The target is a tail assembly chaperone E/41/14-like protein from Microbacteriaceae.

Target sequence: MATVDITPSPRRKPLKVNYGDEQFLLSTRVPLELINAQDSIPRPKVMAGSQKDAYQQQVGIAVIAAFVENVIPEDFRAVLDLNDVAQVFEAWSEASGWGKSPSSDRSGGATKLSSSSNYDEAD

Starting nanobody sequence: EVKLVESGGGLVQPGGSLRLSCAASGSTSSVQSEGWYRQTPGKQRDLVADIFSDGILNYGDSVKGRFTISRDNTKNTVYLQMNSLKPEDTAVYYCYGYYYTPKSYWGQGTQVTVSS

Predicted starting complex, target first:
Amino acid sequence: MATVDITPSPRRKPLKVNYGDEQFLLSTRVPLELINAQDSIPRPKVMAGSQKDAYQQQVGIAVIAAFVENVIPEDFRAVLDLNDVAQVFEAWSEASGWGKSPSSDRSGGATKLSSSSNYDEAD
Amino acid sequence: EVKLVESGGGLVQPGGSLRLSCAASGSTSSVQSEGWYRQTPGKQRDLVADIFSDGILNYGDSVKGRFTISRDNTKNTVYLQMNSLKPEDTAVYYCYGYYYTPKSYWGQGTQVTVSS
């Protein structure tokens, strides 16, 4: 029988959101559904002009939809106005570290960063 | 609200180099891409280079091989190293960020002039 011991990575604190006179708690764990949503939109051959604009808009829609479905609790979703989703996402992105790809100070370049290799280095 | 401040522009001779910096004063965690555009009088802003949140880089055709974009997350700063500068690179260079929600933020611009 093979055995492995794994020390869990540190977890970020949940985010408390005050919404009017209500309070909600969001997990700061980044769900795979956000990553998959971003990767589901194919990059155009020409990443400029209208093709770039359309690509980035589609990515934004997919990621925001996945955020609402997978991060916002049902009781919060029931009262959360669509006009307020962006502010919640921005706060959650900061608290979770989602979307950040830390680079080493020495890379200096256009290095594609693996999300797994860079997640906790910014602590 | 994010504020973007460019620096590093100036006058340089053809064949020279400059390094532009764009420091962000707010959170960039919800940024989908960030980078640089440039504009000459009477023309639209043209893409120079940007970095996407997944690390993929994108360059305009006229600067490929001469310009390099990079990011320092600890300083929340994006850099544009410009080598082998030509007179046609003369423009106002604008830093920008594009967010998932979807917003664009722009800096005030920094002048780059390439002439003998």

All structures and outcomes here are predicted rather than measured, and real binding may differ.

## Candidate 1

Q: The binder's Ser33 hydrogen-bonds to target Gln56, while its Tyr100 bonds to target Gln38 and lies against Val59, Gly60, Val63, Phe89 and Trp98. Do Ser33→His and Tyr100→Gly affect binding at all?

A: Yes, they are predicted to weaken it greatly, leaving no reliable pose. Removing the ring probably uncovers that hydrophobic patch, though histidine may contribute.

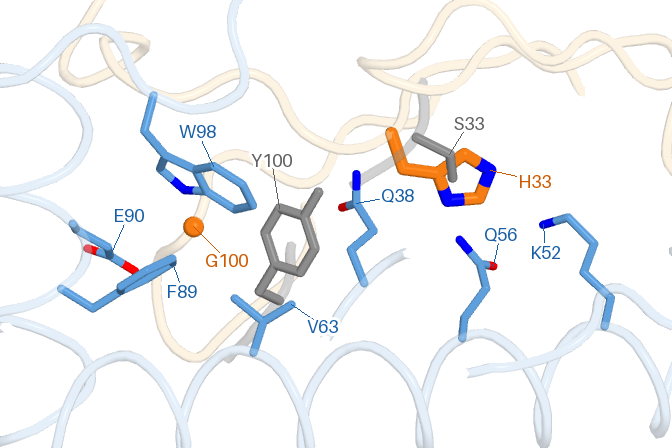
Tyr100→Gly and Ser33→His overlaid on the baseline pose near target Gln56 and Phe89, with old side chains gray, new ones orange and target residues blue. Dashes in these pictures mark polar contacts in a single prediction; the discussion ignores those that don't recur across predictions.

## Candidate 2

Q: The binder's Gln32 hydrogen-bonds to target Gln56 and touches Val59; its Ile56 meets target Arg43 and Lys112. How would Gln32→Glu and Ile56→Glu change the interaction?

A: They would be expected to weaken it sharply, and no convincing complex emerges. Glutamate at 32 may bury a charge while losing a hydrogen-bond donor.

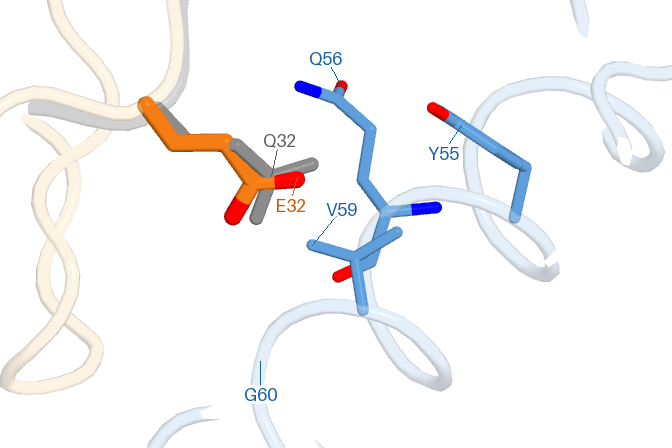
Gln32→Glu overlaid on the baseline pose near target Gln56 and Val59.

## Candidate 3

Q: The binder's Ile56 rests on target Arg43 and Lys112, and its Leu57 grazes target Ala110 and Thr111. Would Ile56→Lys and Leu57→Lys make a stronger or weaker binder?

A: Much weaker, by prediction, with no dependable placement. The target's nearby positive charges plausibly repel the lysines.

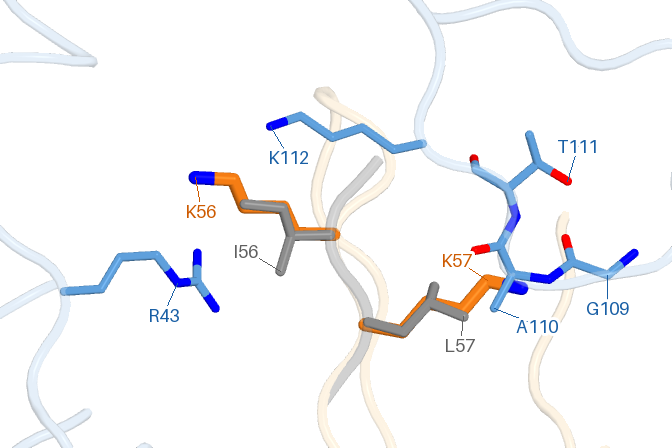
Ile56→Lys and Leu57→Lys overlaid on the baseline pose near target Arg43 and Lys112.

## Candidate 4

Q: Again, binder Ile56 touches target Arg43 and Lys112, while binder Tyr100 covers the hydrophobic patch and bonds to target Gln38. Do Ile56→Phe and Tyr100→Phe do anything to binding?

A: Yes, they strengthen predicted binding, and both enter the baseline. Phe100 keeps most of the packing without the hydrogen bond. Phe56 meets target Arg43 and Met47, and binder Asp54 gains a salt bridge to that arginine. The broader surface at 56 may explain the gain.

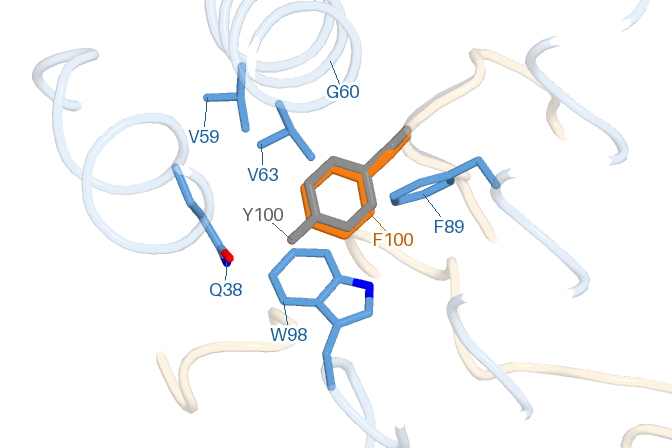
Tyr100→Phe among target Gln38, Val59, Phe89 and Trp98.

## Candidate 5

Q: The binder's Ser30 touches target Phe89 and Glu90; its Tyr99 has no lasting partner. How would Ser30→Gly and Tyr99→Lys change the interaction?

A: They would strengthen it, as modelled, and both join the baseline. Lys99 forms a salt bridge with target Glu90, while binder Gly30 and Val31 bond backbone to backbone with target Trp98 and Gly99. Binder Glu34 and Arg71 also gain bonds to this loop, which glycine may allow to approach.

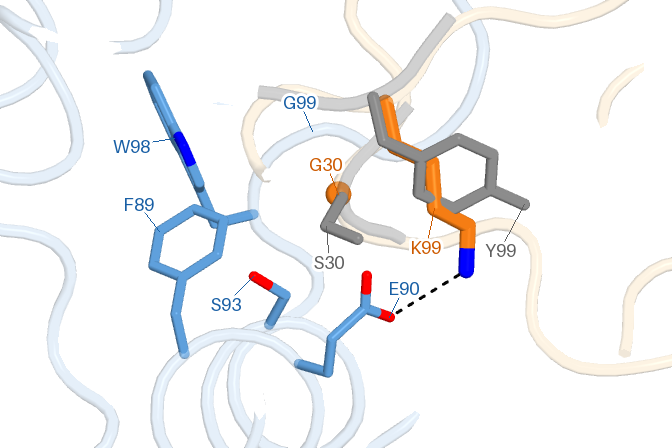
Ser30→Gly and Tyr99→Lys near target Glu90, Trp98 and Gly99.

## Candidate 6

Q: Binder Ser27 and Gln32 hydrogen-bond to target Glu94 and Gln56, respectively. With Ser27→Asn and Gln32→Leu, would you call the binder stronger or weaker?

A: Neither; the prediction is comparable, so the baseline stays. Asn27 bonds to target Glu90, and Leu32 still lies against target Gln56 and Val59. That packing, or the new bonding, may offset the lost glutamine bonds.

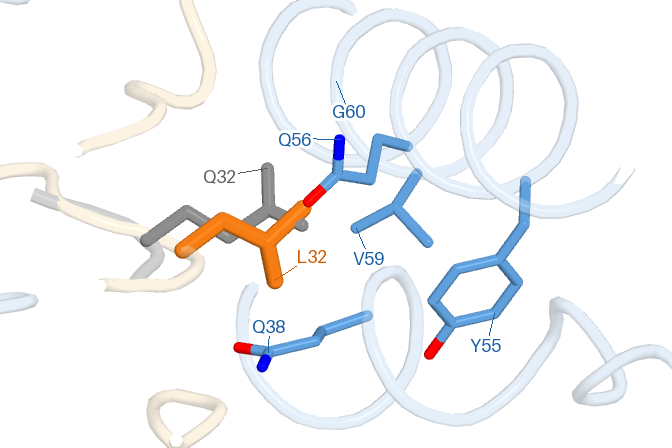
Gln32→Leu beside target Gln56 and Val59.

## Candidate 7

Q: Binder Ser29 and Gly30 bond to the target backbone at Ser93 and Trp98, respectively. Do Ser29→Pro and Gly30→Ala alter binding at all?

A: Not really; they are computed to be neutral and are not kept. The pose shifts, Pro29 loses steady contact, and Ala30 settles against target Trp98 and Gly99. A small methyl group seems tolerable here.

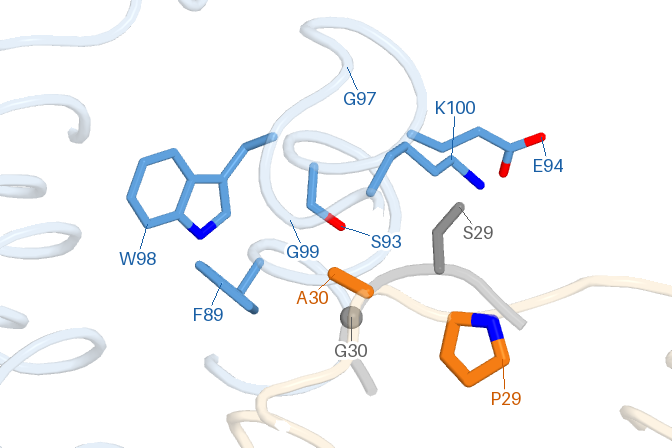
Ser29→Pro and Gly30→Ala near target Ser93, Trp98 and Gly99.

## Candidate 8

Q: The binder's Thr28 brushes target Gly99 and Lys100; its Phe52 presses against target Met47 and Gln56. How would Thr28→Glu and Phe52→Leu change the interaction?

A: They would weaken the predicted interaction severely, leaving the pose uncertain. Leucine may not replace the ring's flat surface, although glutamate could also be responsible.

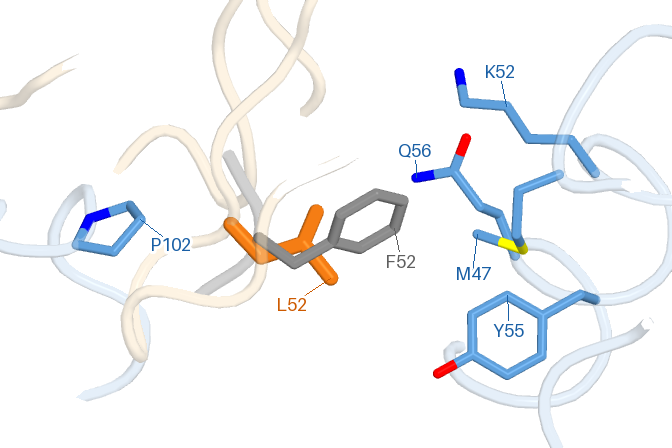
Phe52→Leu overlaid on the baseline pose near target Met47 and Gln56.

## Candidate 9

Q: The binder's Ser29 contacts target Ser93 and Glu94, and its Tyr96 hydrogen-bonds to target Lys52. Would Ser29→Ala and Tyr96→Phe give a stronger or weaker binder?

A: Neither; predicted binding is similar, and the baseline stands. Ala29 retains the packing, while Phe96 only skims the lysine. Neither hydroxyl appears essential.

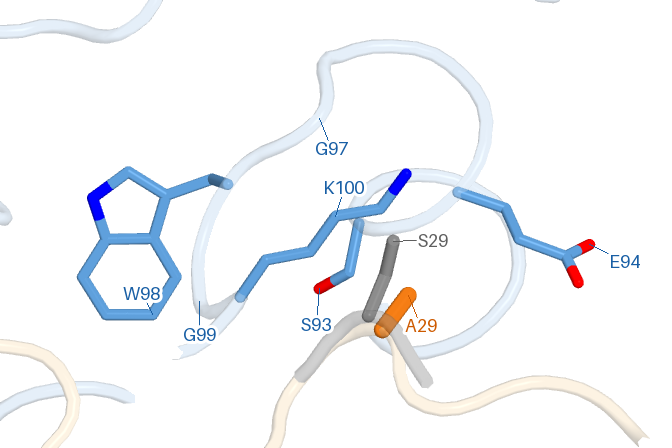
Ser29→Ala beside target Ser93 and Glu94.

## Candidate 10

Q: The binder's Phe52 touches target Met47 and Gln56; its Phe100 covers target Gln38, Val59, Val63 and Phe89. Do Phe52→Ile and Phe100→Gln matter to binding?

A: Yes, modelled binding falls steeply, without a trustworthy pose. Both rings are gone, and polar glutamine probably suits the hydrophobic patch poorly.

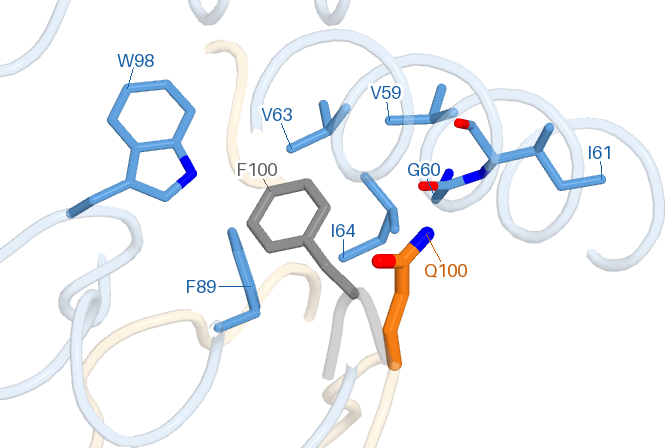
Phe100→Gln overlaid on the baseline pose near target Val59, Val63 and Phe89.

## Candidate 11

Q: The binder's Gly30 bonds to the backbone of target Trp98; its Leu57 now has no stable contact. How would Gly30→Ile and Leu57→Thr change the interaction?

A: They would be expected to weaken it. Ile30 meets target Phe89 and Glu90, Thr57 stays unengaged, and bonds to target Gly99 and Ser101 disappear. Branched bulk at 30 likely disrupts the loop pairing.

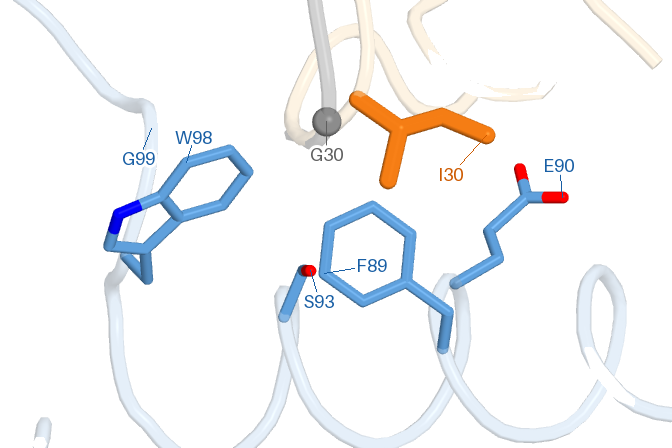
Gly30→Ile near target Phe89, Glu90 and Trp98.

## Candidate 12

Q: The binder's Val31 pairs with the backbone of target Gly99, and its Gln32 bonds to target Gln56. Would Val31→Thr and Gln32→Lys leave it stronger or weaker?

A: Far weaker, in the prediction. Thr31 preserves the backbone bond, but Lys32 retains only target Val59. An unpartnered charge beside that valine is a plausible cause.

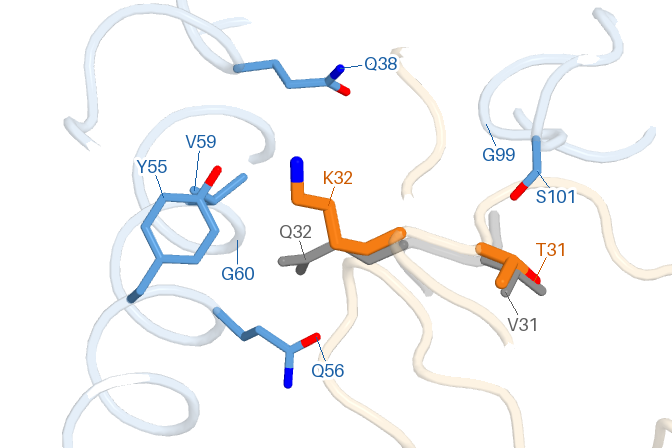
Val31→Thr and Gln32→Lys near target Gln56, Val59 and Gly99.

## Candidate 13

Q: The binder's Thr28 grazes target Gly99 and Lys100, while its Gly30 pairs with target Trp98. Do Thr28→His and Gly30→Arg do anything to binding?

A: Yes, they weaken computed binding. His28 just reaches target Glu94. Arg30 bonds to the backbone of target Trp98, but bonds to target Gly99 and Ser101 vanish again, suggesting crowding.

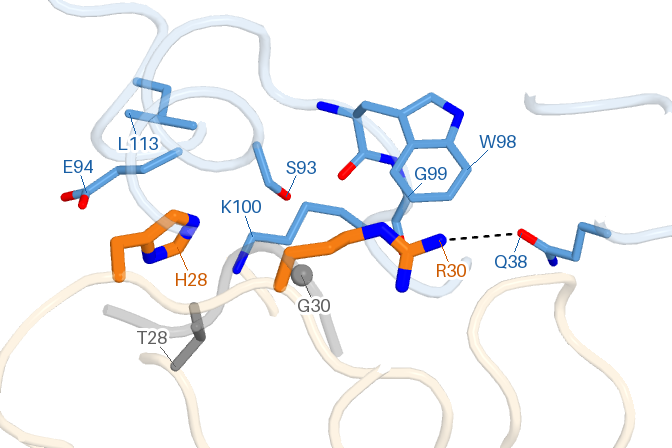
Thr28→His and Gly30→Arg near target Glu94, Trp98 and Gly99.

## Candidate 14

Q: Binder Gln32 and Glu34 hydrogen-bond to target Gln56 and Ser101, respectively. How would Gln32→Tyr and Glu34→Ser change the interaction?

A: They would greatly weaken it, as modelled. Tyr32 bonds to target Tyr55 and touches Gln38, Gln56 and Val59, but Ser34 finds no partner. The pose shifts and pairing with target Gly99 breaks, perhaps to accommodate the ring.

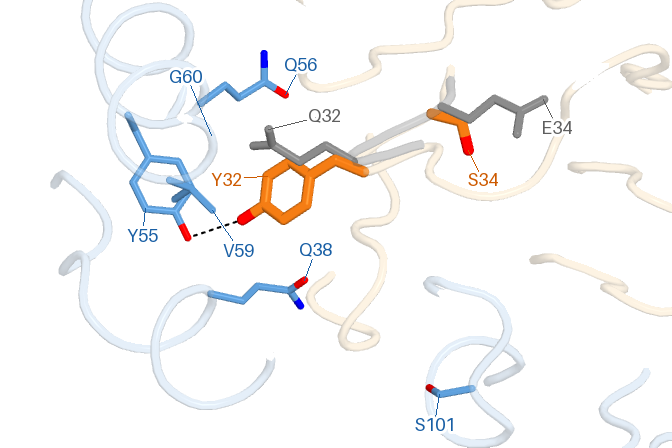
Gln32→Tyr and Glu34→Ser near target Tyr55, Gln56 and Ser101.

## Candidate 15

Q: The binder's Glu34 bonds to target Ser101, and its Gly55 lightly touches target Pro102. With Glu34→Leu and Gly55→Met, is the binder stronger or weaker?

A: Much weaker, by prediction, with no well-defined complex. Leucine cannot make glutamate's hydrogen bond, and methionine may crowd the target loop or strain the binder's turn.

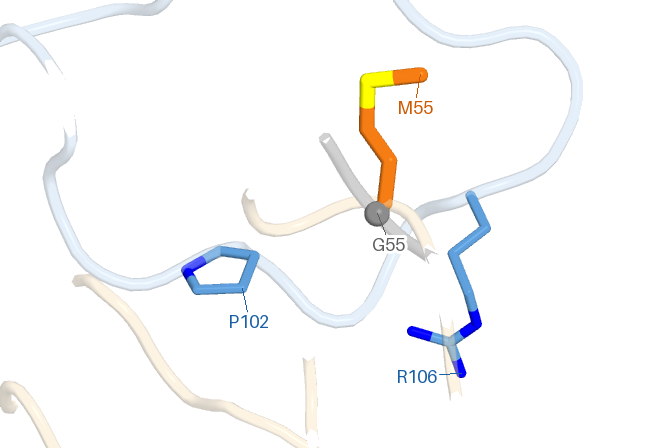
Gly55→Met overlaid on the baseline pose near target Pro102 and Arg106.

## Candidate 16

Q: The binder's Ser29 contacts target Ser93 and Glu94, and its Phe100 occupies the hydrophobic patch. Do Ser29→Phe and Phe100→Tyr affect binding at all?

A: Yes, they are predicted to strengthen it, and both enter the baseline. Phe29 spans target Ser93, Glu94, Gly97 and Lys100, while Tyr100 regains its bond to target Gln38 and touches Trp98. The wider packing, the restored hydroxyl or both may help.

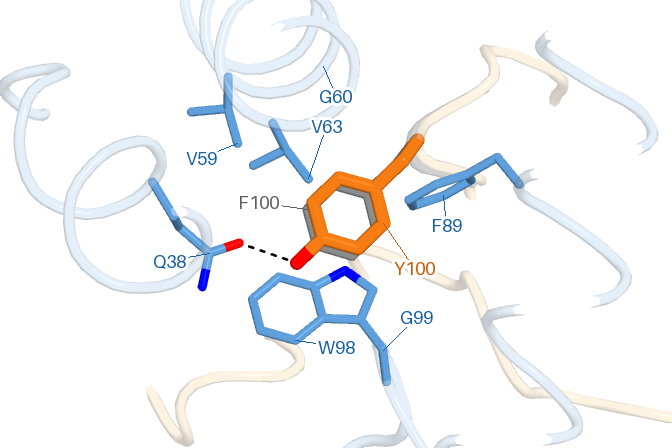
Phe100→Tyr among target Gln38, Phe89 and Trp98.

## Candidate 17

Q: The binder's Gln32 engages target Gln56 and Val59; its Tyr100 covers the patch and bonds to target Gln38. How would Gln32→Asn and Tyr100→Trp change the interaction?

A: They would be expected to weaken it sharply. Asn32 still bonds to target Gln56 but loses its backbone and Val59. Trp100 packs broadly without bonding to target Gln38, and binder Gly30 loses a backbone bond to target Gly99. Asparagine may be too short, or tryptophan too large.

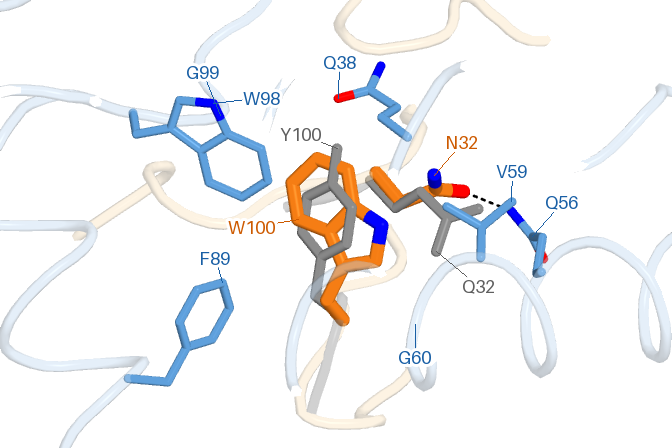
Gln32→Asn and Tyr100→Trp near target Gln38, Gln56 and Trp98.

## What the target wants

The best design is candidate 16, predicted to bind far better than the start. It carries Ser29→Phe, Ser30→Gly, Ile56→Phe and Tyr99→Lys.

Final sequence: EVKLVESGGGLVQPGGSLRLSCAASGSTFGVQSEGWYRQTPGKQRDLVADIFSDGFLNYGDSVKGRFTISRDNTKNTVYLQMNSLKPEDTAVYYCYGYKYTPKSYWGQGTQVTVSS

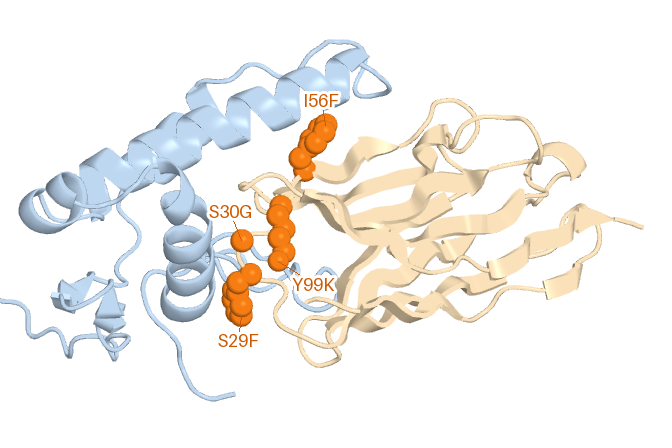
The final complex, with the target pale blue, the binder pale orange and side chains that differ from the start as orange spheres.

Because substitutions come in pairs, individual preferences are inferences. The predictions favor tyrosine or phenylalanine at binder position 100, over target Val59, Val63 and Phe89. They also favor phenylalanine at binder positions 52 and 56, around target Met47, and at 29, against target Ser93 and Glu94.

Glycine at binder position 30 appears to permit backbone pairing with target Trp98 and Gly99, with alanine tolerated. Binder position 32 suits glutamine, or similarly sized leucine, beside target Gln56. The favored polar contacts join binder Lys99 to target Glu90 and binder Glu34 to target Ser101.

On the binder, the predictions argue against bulk at 30, charge at 32 or 56, tyrosine or asparagine at 32, losing the ring at 52 or 100, and enlarging 100 to tryptophan.